Mutating an antibody Fv against a Hydrotalea sulfurtransferase

The starting design is an antibody Fv, a pair of heavy-chain and light-chain variable domains, set against a rhodanese-related sulfurtransferase from Hydrotalea (possibly just one domain of that protein). All structures here are computed, as is every verdict on whether a mutation helps, harms or leaves binding alone; nothing was measured.

Target sequence: MNFAERDFVSKRFISGQQPVQHYLKDFFRNGAIIIDIRPNDAYHQEHIKGTTNIPLEKLKLAIPALKQINRVYILVCETGASSSIAVNMLRNEGIEAYNGGCWKQISEIVLN

Starting design: VH: QVQLQESGPGLVAPSQSLSITCTVSGFSLTIFPVNWVRQPPGKGLEWLGMINGNGVTRYNSALKSRLSISKDNSKSQVFLKMNSLHTDDTARYYCARQFFGVLDYWGQGTTVTVSS VL: DIVLTQSPASLSASVGETVTITCRASGNIGNNLAWYQQKQGKSPQLLVYYASKLADGVPSRFSGSGSGTQYSLKINSLQPDDFGSYYCQHKGNQITFGGGTKLEIK

A model of the two together, with the target as the first chain:
């Protein structure tokens, strides 16, 4: 994914406030890493290929590594509720993170 | 379209405080971090600090004791305050939107001169 | 604390020439490096991110390269509009800029 596509979408966001979902496609196209915070068992049963699994209860322990990797993160879970907690946890550490909502629907947002 | 515009005092006396307002449009302050960067005349860029969507701030460690960044999401404004000014603080001050760890949109900047 | 050292500090070149500007990081930054162009009297503009990816609208005669601690910006076939200052940038816990390279017409 190249940086050029960001400018086209940025020009579309001229209103003062937009839901996070409007930006998810741009973030993924610019190399954001998708973290699936569901339990390991749920992730191993079914997940979107290319995502990273870090269960919510282990996310705090992963923060030093996430800072070192120094990427933008998109957090997904079963319904979106737990991922908002994860986003706030990362943002309180100064990590750039966004709520991607339900893991099943993330591919529709980022691929189309 | 994404825009940022700085408004500052122009001339400030030494030992006083500097206050600059960054007014943004075309994006939400609850999502995108905003950074402050300054540039003394004829010199390079110096990062001052940032405020993210949650209101978390980070500051240049060399200047941290003198800096305060805040925002008002409802007014689409970000504020920079710097205390205990000296002539070395003369610079053009920019605000810029952060996206993917880079500063993709910049204001035009406002010049602040610190002189008696 | 990452320090970025740019070289050269200034550079004179003619239209049509190819130039290379370098940025050395004090530690491994994992390609997390950007380049900005600043024309006289204007705000900086993003040219390159992730060491080698061109920002939207940037001509292909610009290219970024490097890894680890050593990064370069190359400008092929210089145009009159390319003269100005260039800055590298890294983001860790703080944003750090290189000292800049002033590119002047010979």
């Amino acid at each position: 994914m190249n940086f050029a596509e960001r400018d086209f979408v940025s020009k579309r966001f001229i209103s003062g406030q937009q839901p996070v979902q409007h930006y998810l496609k741009d973030f993924f196209r610019n190399g954001a890493i998708i973290i699936d915070i569901r339990p390991n068992d749920a992730y191993h049963q079914e997940h979107i290929k290319g995502t990273t699994n870090i269960p919510l209860e282990k996310l705090k322990l992963a923060i030093p590594a996430l800072k070192q990797i120094n990427r933008v993160y998109i957090l997904v879970c079963e319904t979106g509720a737990s991922s908002s907690i994860a986003v706030n946890m990362l943002r309180n550490e100064g990590i750039e993170a966004y709520n991607g909502g339900c893991w099943k629907q993330i591919s529709e947002i980022v691929l189309n | 379209q994404v825009q940022l515009q700085e408004s500052g005092p122009g001339l400030v006396a030494p030992s006083q405080s500097l206050s600059i307002t960054c007014t943004v449009s075309g994006f939400s302050l609850t999502i995108f971090p905003v950074n402050w960067v300054r540039q003394p005349p004829g010199k390079g860029l110096e990062w001052l600090g940032m405020i993210n969507g949650n209101g978390v701030t980070r500051y240049n460690s060399a200047l941290k004791s003198r800096l305060s960044i805040s925002k008002d999401n409802s007014k689409s404004q970000v504020f920079l305050k710097m205390n205990s000014l000296h002539t070395d603080d003369t610079a053009r001050y920019y605000c810029a939107r952060q996206f993917f760890g880079v500063l993709d949109y910049w204001g035009q900047g406002t010049t602040v001169t610190v002189s008696s | 604390d990452i320090v970025l050292t740019q070289s050269p500090a200034s550079l004179s070149a003619s239209v049509g020439e190819t130039v290379t500007i370098t940025c050395r990081a004090s530690g491994n930054i994992g390609n997390n490096l950007a380049w900005y162009q600043q024309k006289q009297g204007k705000s900086p503009q993003l040219l390159v991110y992730y060491a080698s990816k061109l920002a939207d609208g940037v001509p292909s005669r610009f290219s970024g390269s490097g890894s680890g601690t050593q990064y370069s910006l190359k400008i092929n076939s210089l145009q009159p509009d390319d003269f100005g200052s260039y800055y590298c940038q890294h983001k860790g816990n703080q944003i750090t800029f290189g000292g800049g390279t002033k590119l002047e017409i010979k």

Residues are numbered sequentially along each chain, not by an antibody numbering scheme. In the starting model, heavy-chain CDR-H1 and CDR-H3 lie against a target helix bearing Val20, Tyr23, Asp26 and Phe27, with CDR-H3 also hydrogen-bonding to target Glu96. CDR-H2 meets another helix at target Asn88 to Glu93, while the light chain hydrogen-bonds to target Asn30, Asn70 and Arg71. Each variant is made from, and compared with, the parent sequence, meaning the best design so far.

1. What happens when heavy-chain Asn54Tyr/light-chain Asn32Leu are made together? Prediction: Binding is greatly reduced, and the parent sequence stays. In the parent, heavy-chain Asn54 in CDR-H2 hydrogen-bonds to target Asn88 and rests against target Arg91, while light-chain Asn32 in CDR-L1 bonds to the backbone of target Asn70. The variant cannot be placed reliably on the target. Larger, greasier side chains may suit these polar sites poorly, but either mutation, or both, could be responsible.

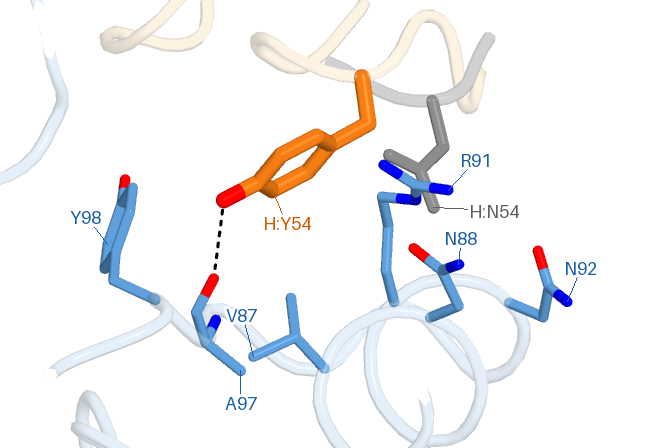
Heavy-chain Asn54Tyr near target Asn88, Arg91 and Asn92, with the old side chain in gray, the new one in orange and target residues in blue. Dashes in these pictures mark polar contacts in a single prediction; the text goes by what most predictions agree on, which may be fewer bonds.

2. How does light-chain Asn32Ser fare? Prediction: Binding is essentially unchanged, so the mutation is not kept. The shorter serine only grazes target Asn70 and loses the bond to its backbone. The Fv shifts, and heavy-chain Asn54 exchanges its bond to the side chain of target Asn88 for bonds to that residue's backbone and to target Asn92. This rearrangement may offset the loss.

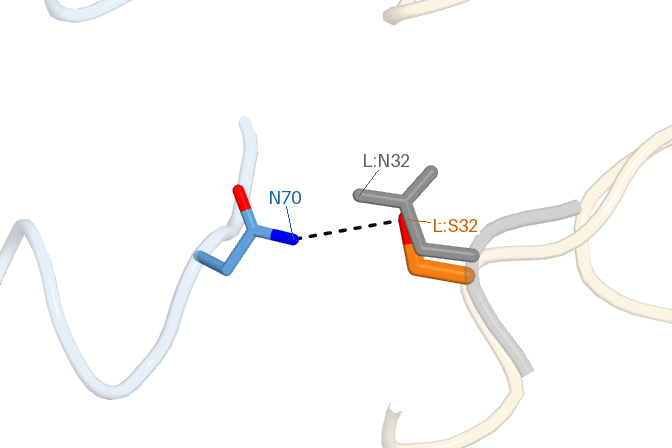
Light-chain Asn32Ser beside target Asn70.

3. What does heavy-chain Gly26Lys do in CDR-H1? Prediction: Affinity stays about level, and the parent sequence is retained. Neither glycine nor lysine makes lasting contact with the target, and nearby heavy-chain Ser28 loses its contact with target Gln17. The flexible, charged side chain probably remains in solvent.

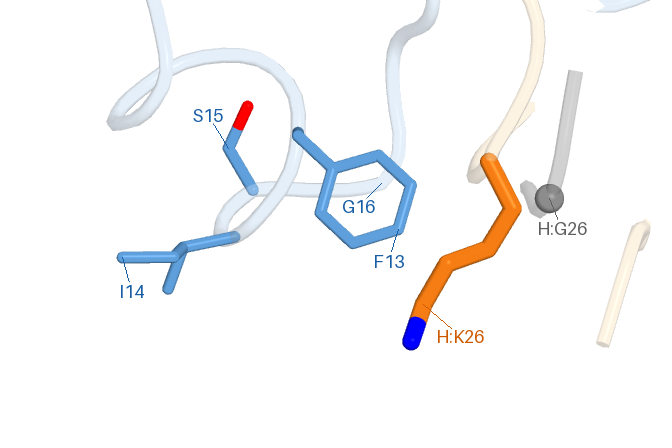
Heavy-chain Gly26Lys with target Phe13, Ile14, Ser15 and Gly16.

4. What follows from light-chain Lys91Glu in CDR-L3? Prediction: Affinity decreases sharply, and the mutation is dropped. The lysine hydrogen-bonds to target Asn70 through its own backbone, whereas the glutamate variant yields no trustworthy model of the complex. Glutamate has the same backbone atoms, so that bond alone does not explain the result. Repulsion from nearby target Glu96, or a change in the loop's shape, is plausible.

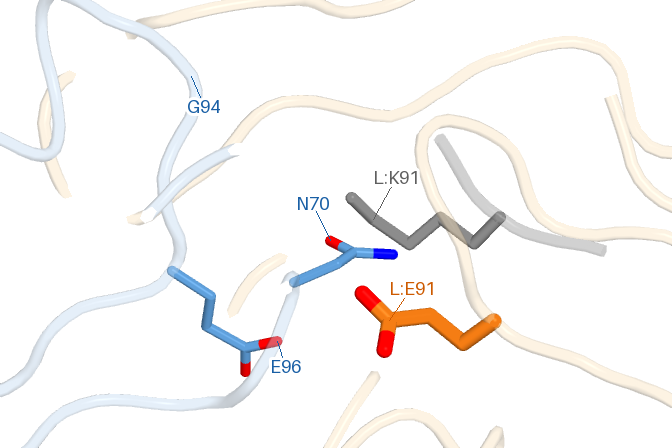
Light-chain Lys91Glu with target Asn70, Gly94 and Glu96.

5. What is the effect of light-chain Tyr49Leu, in the framework? Prediction: Binding is about the same, and the parent sequence stands. Tyrosine hydrogen-bonds to target Asn30, but leucine has no hydroxyl and loses touch with the target. As the Fv shifts, heavy-chain Ile31 leaves target Val20 and Tyr98, while heavy-chain Asn54 gains contacts with target Asn92. The tyrosine's bond appears dispensable in this background.

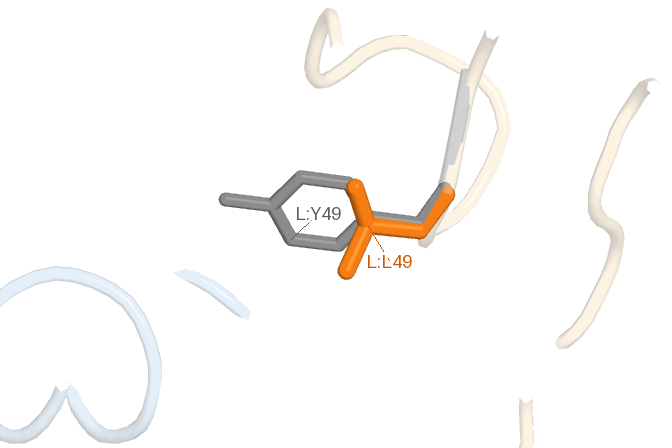
Light-chain Tyr49Leu, with the old binder overlaid on the new pose and no target residue near enough to draw.

6. How does heavy-chain Val56Ile in CDR-H2 compare? Prediction: There is no clear change in affinity, and valine is retained. Valine sits against target Asn92, whereas isoleucine only brushes target Arg91 and Asn92. This polar helix surface seems to offer little for an extra carbon to fill.

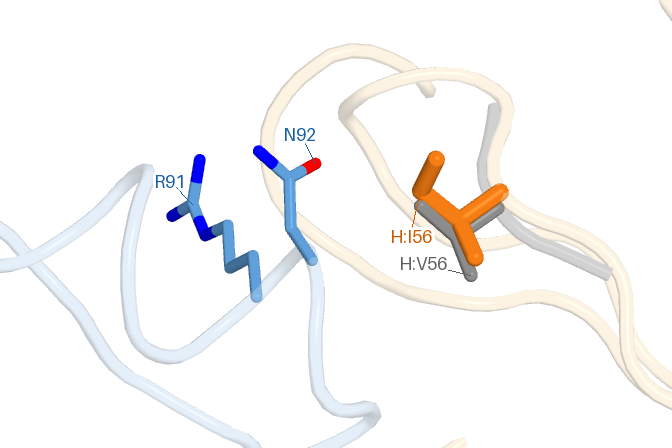
Heavy-chain Val56Ile beside target Arg91 and Asn92.

7. What does heavy-chain Gly26Leu bring? Prediction: Binding is improved, and this variant becomes the parent sequence. Where glycine had no stable contact, leucine lies against Gly16 in a target loop, and heavy-chain Ile31 gains contact with target Pro19. A target glycine leaves its backbone exposed for a nonpolar side chain to cover. Since lysine here made no difference, the benefit probably comes from leucine's compact hydrophobic shape and not simply from replacing glycine.

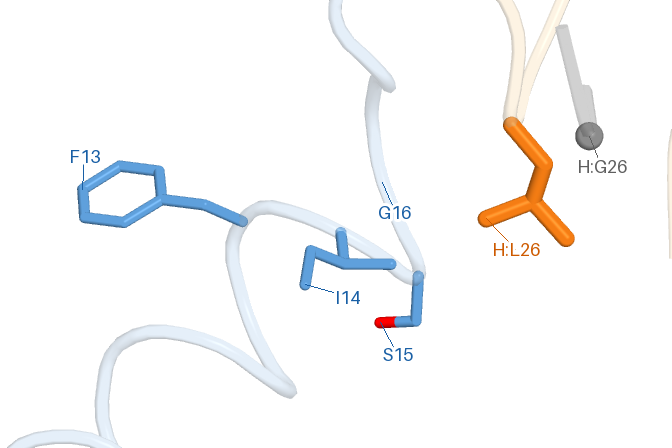
Heavy-chain Gly26Leu with target Phe13, Ile14, Ser15 and Gly16.

8. What about the neighboring mutation, heavy-chain Phe27Leu? Prediction: Binding is weaker, so phenylalanine stays. Both side chains only skim target Gly16 and Gln17, which leaves direct contact unable to explain the difference. The Fv shifts, however, separating heavy-chain Ile31 from target Val20 and heavy-chain Phe99 from target Asp26, and breaking a bond from heavy-chain Asn54 to target Arg91. The ring may support the shape of CDR-H1 from within.

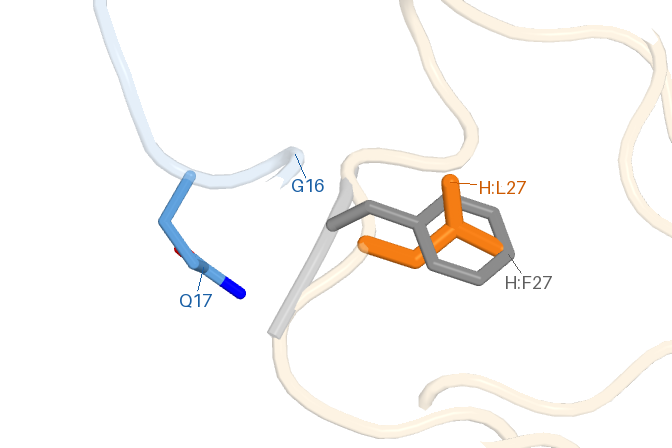
Heavy-chain Phe27Leu near target Gly16 and Gln17, with the old binder overlaid on the new pose.

9. What does light-chain Asn32Gln do? Prediction: Affinity increases, and the mutation joins the parent sequence. In the Leu26 background, the asparagine has only a marginal contact with target Asn70. Glutamine carries the same amide on a longer chain and hydrogen-bonds to that residue's backbone. Extra reach is a likely reason, consistent with the shorter serine gaining nothing, although the Fv also adopts a different pose that may contribute.

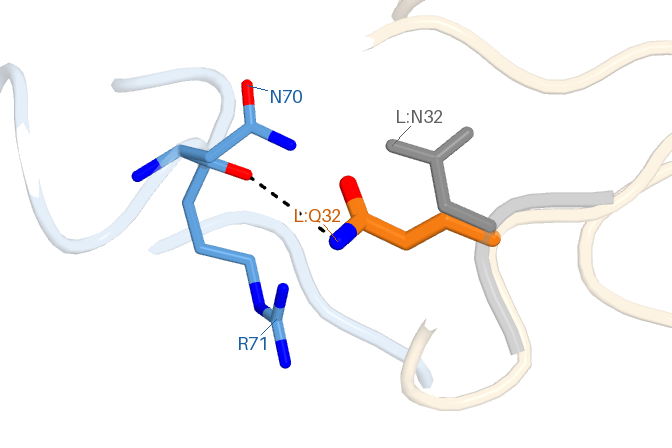
Light-chain Asn32Gln near target Asn70 and Arg71, with the old binder overlaid on the new pose.

10. What comes of heavy-chain Arg58Tyr/Gly101Ser? Prediction: Binding is much weaker, and neither mutation is kept. In CDR-H2, the arginine is only loosely near target Glu93 and Gly94, while tyrosine bonds to both backbones and rests on the glycine. In CDR-H3, heavy-chain Gly101 has a backbone bond to target Glu96 that serine loses, and the Fv binds in a different pose. The loop may need glycine's flexibility, but the two effects cannot be separated. New hydrogen bonds alone do not ensure a better prediction.

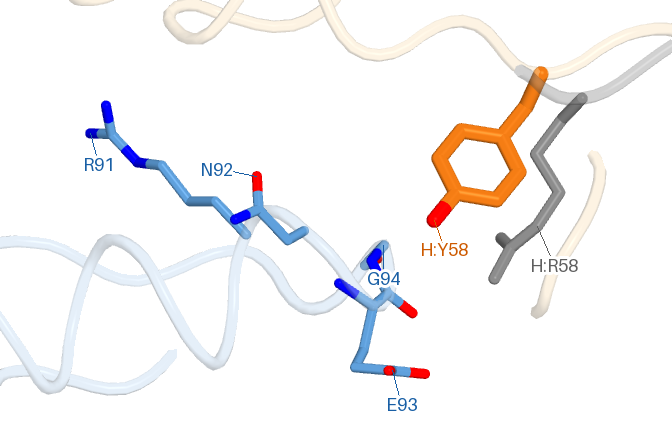
Heavy-chain Arg58Tyr with target Arg91, Asn92, Glu93 and Gly94.

11. How does light-chain Tyr50Phe/Gly92Tyr perform? Prediction: Affinity is little altered, so the parent sequence carries on. In CDR-L2, the tyrosine lies against target Asn30 and Gly31; phenylalanine does the same and also reaches target Phe27. In CDR-L3, the new tyrosine leans on target Asn70, which glycine hardly reached. The Fv shifts, and the added packing brings no net benefit, for reasons the contacts do not reveal.

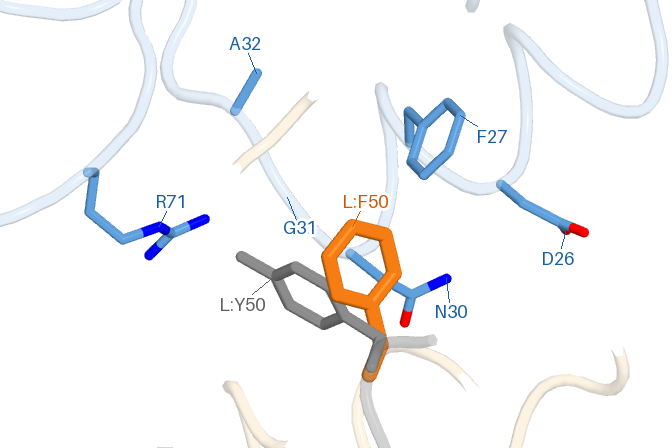
Light-chain Tyr50Phe with target Phe27, Asn30, Gly31 and Arg71.

12. What is the result of heavy-chain Phe32Tyr in CDR-H1? Prediction: Binding is reduced, and the mutation is discarded. Phenylalanine here rests on Tyr98 in a target strand. Tyrosine gives up that contact and only grazes target Tyr23 and Phe27 as the Fv shifts. The added hydroxyl may be too bulky or too polar for this aromatic patch.

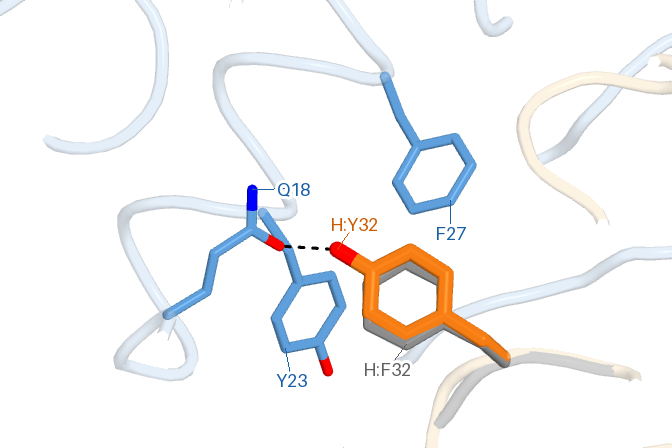
Heavy-chain Phe32Tyr near target Tyr23 and Phe27, with the old binder overlaid on the new pose.

13. What happens with heavy-chain Phe100Arg/Asp104Ile in CDR-H3? Prediction: Affinity decreases, leaving the parent sequence in place. Heavy-chain Phe100 nestles among target Phe27, Ala32, Val72, Ile74 and Tyr98. Arginine keeps the backbone bond to target Glu96, touches target Phe27 and Asn30 and forms a salt bridge with target Asp26, but abandons the rest of that hydrophobic pocket, and the Fv shifts. The salt bridge probably cannot repay the lost burial. Heavy-chain position 104 has no lasting target contact in either form, though its mutation could affect the loop.

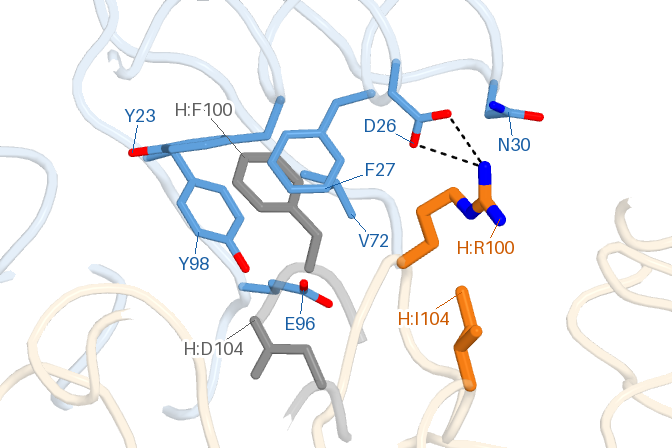
Heavy-chain Phe100Arg/Asp104Ile with target Asp26, Phe27, Asn30, Val72, Glu96 and Tyr98.

14. What does heavy-chain Phe32Leu/Phe99Tyr do? Prediction: Binding is stronger, and both mutations enter the parent sequence. Leucine keeps the old contact with target Tyr98 and adds target Tyr23. In CDR-H3, the phenylalanine lay against target Phe13, Phe27 and Tyr98; tyrosine instead lies along target Tyr23, Asp26 and Phe27 and hydrogen-bonds to the aspartate. The Fv shifts, bringing heavy-chain Ile31 onto target Val20 and Tyr23, while heavy-chain Asn54 loses its bonds to target Asn92 and the Asn88 backbone. A smaller hydrophobe and a new hydroxyl may together fit the helix better, but neither can be credited alone.

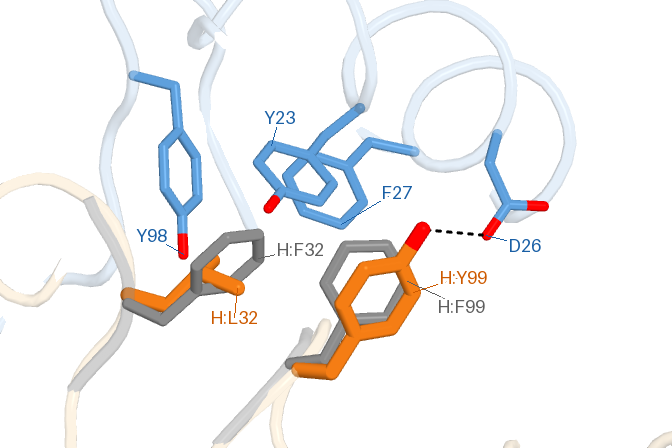
Heavy-chain Phe32Leu/Phe99Tyr with target Tyr23, Asp26, Phe27 and Tyr98, the old binder overlaid on the new pose.

15. How does heavy-chain Tyr99Met compare? Prediction: Binding is reduced, so tyrosine remains. Methionine still touches target Tyr23 but loses target Phe27 and all contact with target Asp26, including the hydrogen bond. The Fv shifts, and heavy-chain Leu26 and Ile31 lose packing as well. The site seems to prefer a ring with a polar tip, although this mutation removes both features at once.

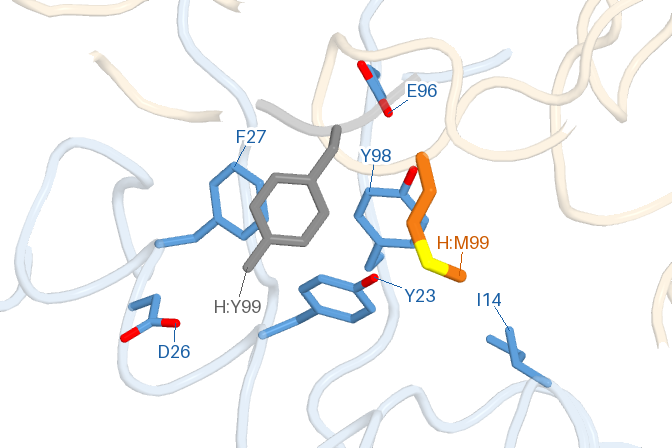
Heavy-chain Tyr99Met with target Tyr23, Asp26, Phe27 and Tyr98.

The best design overall is variant 14, which carries heavy-chain Gly26Leu/Phe32Leu/Phe99Tyr and light-chain Asn32Gln. Its predicted binding is far stronger than that of the starting design, and its interface is modelled with confidence.

Final design: VH: QVQLQESGPGLVAPSQSLSITCTVSLFSLTILPVNWVRQPPGKGLEWLGMINGNGVTRYNSALKSRLSISKDNSKSQVFLKMNSLHTDDTARYYCARQYFGVLDYWGQGTTVTVSS VL: DIVLTQSPASLSASVGETVTITCRASGNIGNQLAWYQQKQGKSPQLLVYYASKLADGVPSRFSGSGSGTQYSLKINSLQPDDFGSYYCQHKGNQITFGGGTKLEIK

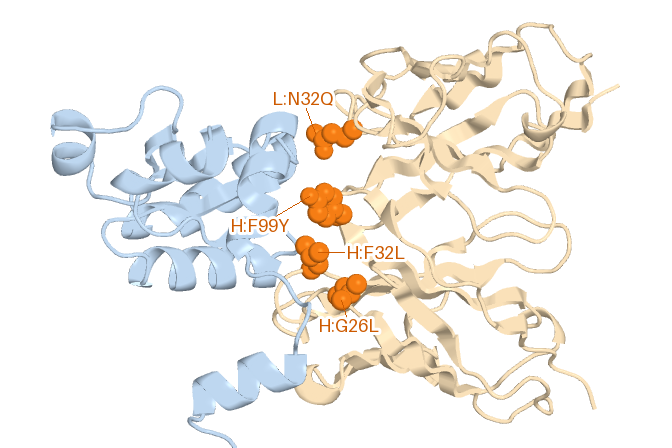
The whole final complex, with the target in pale blue, the binder in pale orange and side chains that differ from the start as orange spheres.

So what does this target want from a binder? The predictions favor a hydrophobic center: heavy-chain Phe100 against target Phe27, Ala32 and Val72, with heavy-chain Ile31 and Leu32 covering target Tyr23 and Tyr98. Beside them, heavy-chain Tyr99 offers a ring to the helix and a hydroxyl to target Asp26. At the edges, they favor leucine at heavy-chain position 26, over target Gly16, and a long amide at light-chain position 32, reaching the backbone of target Ile69 and Asn70. Heavy-chain Asn54 and Arg58 supply polar contacts to the target helix at Asn88 to Glu93, and the backbones of heavy-chain Phe100 and Gly101 bond to target Glu96.

The predictions disfavor glutamate at light-chain position 91 and, in the heavy chain, leucine at 27, tyrosine at 32 and methionine at 99. Heavy-chain Asn54Tyr, Arg58Tyr, Gly101Ser, Phe100Arg and Asp104Ile and light-chain Asn32Leu also call for caution, though each reduced predicted binding only as part of a pair.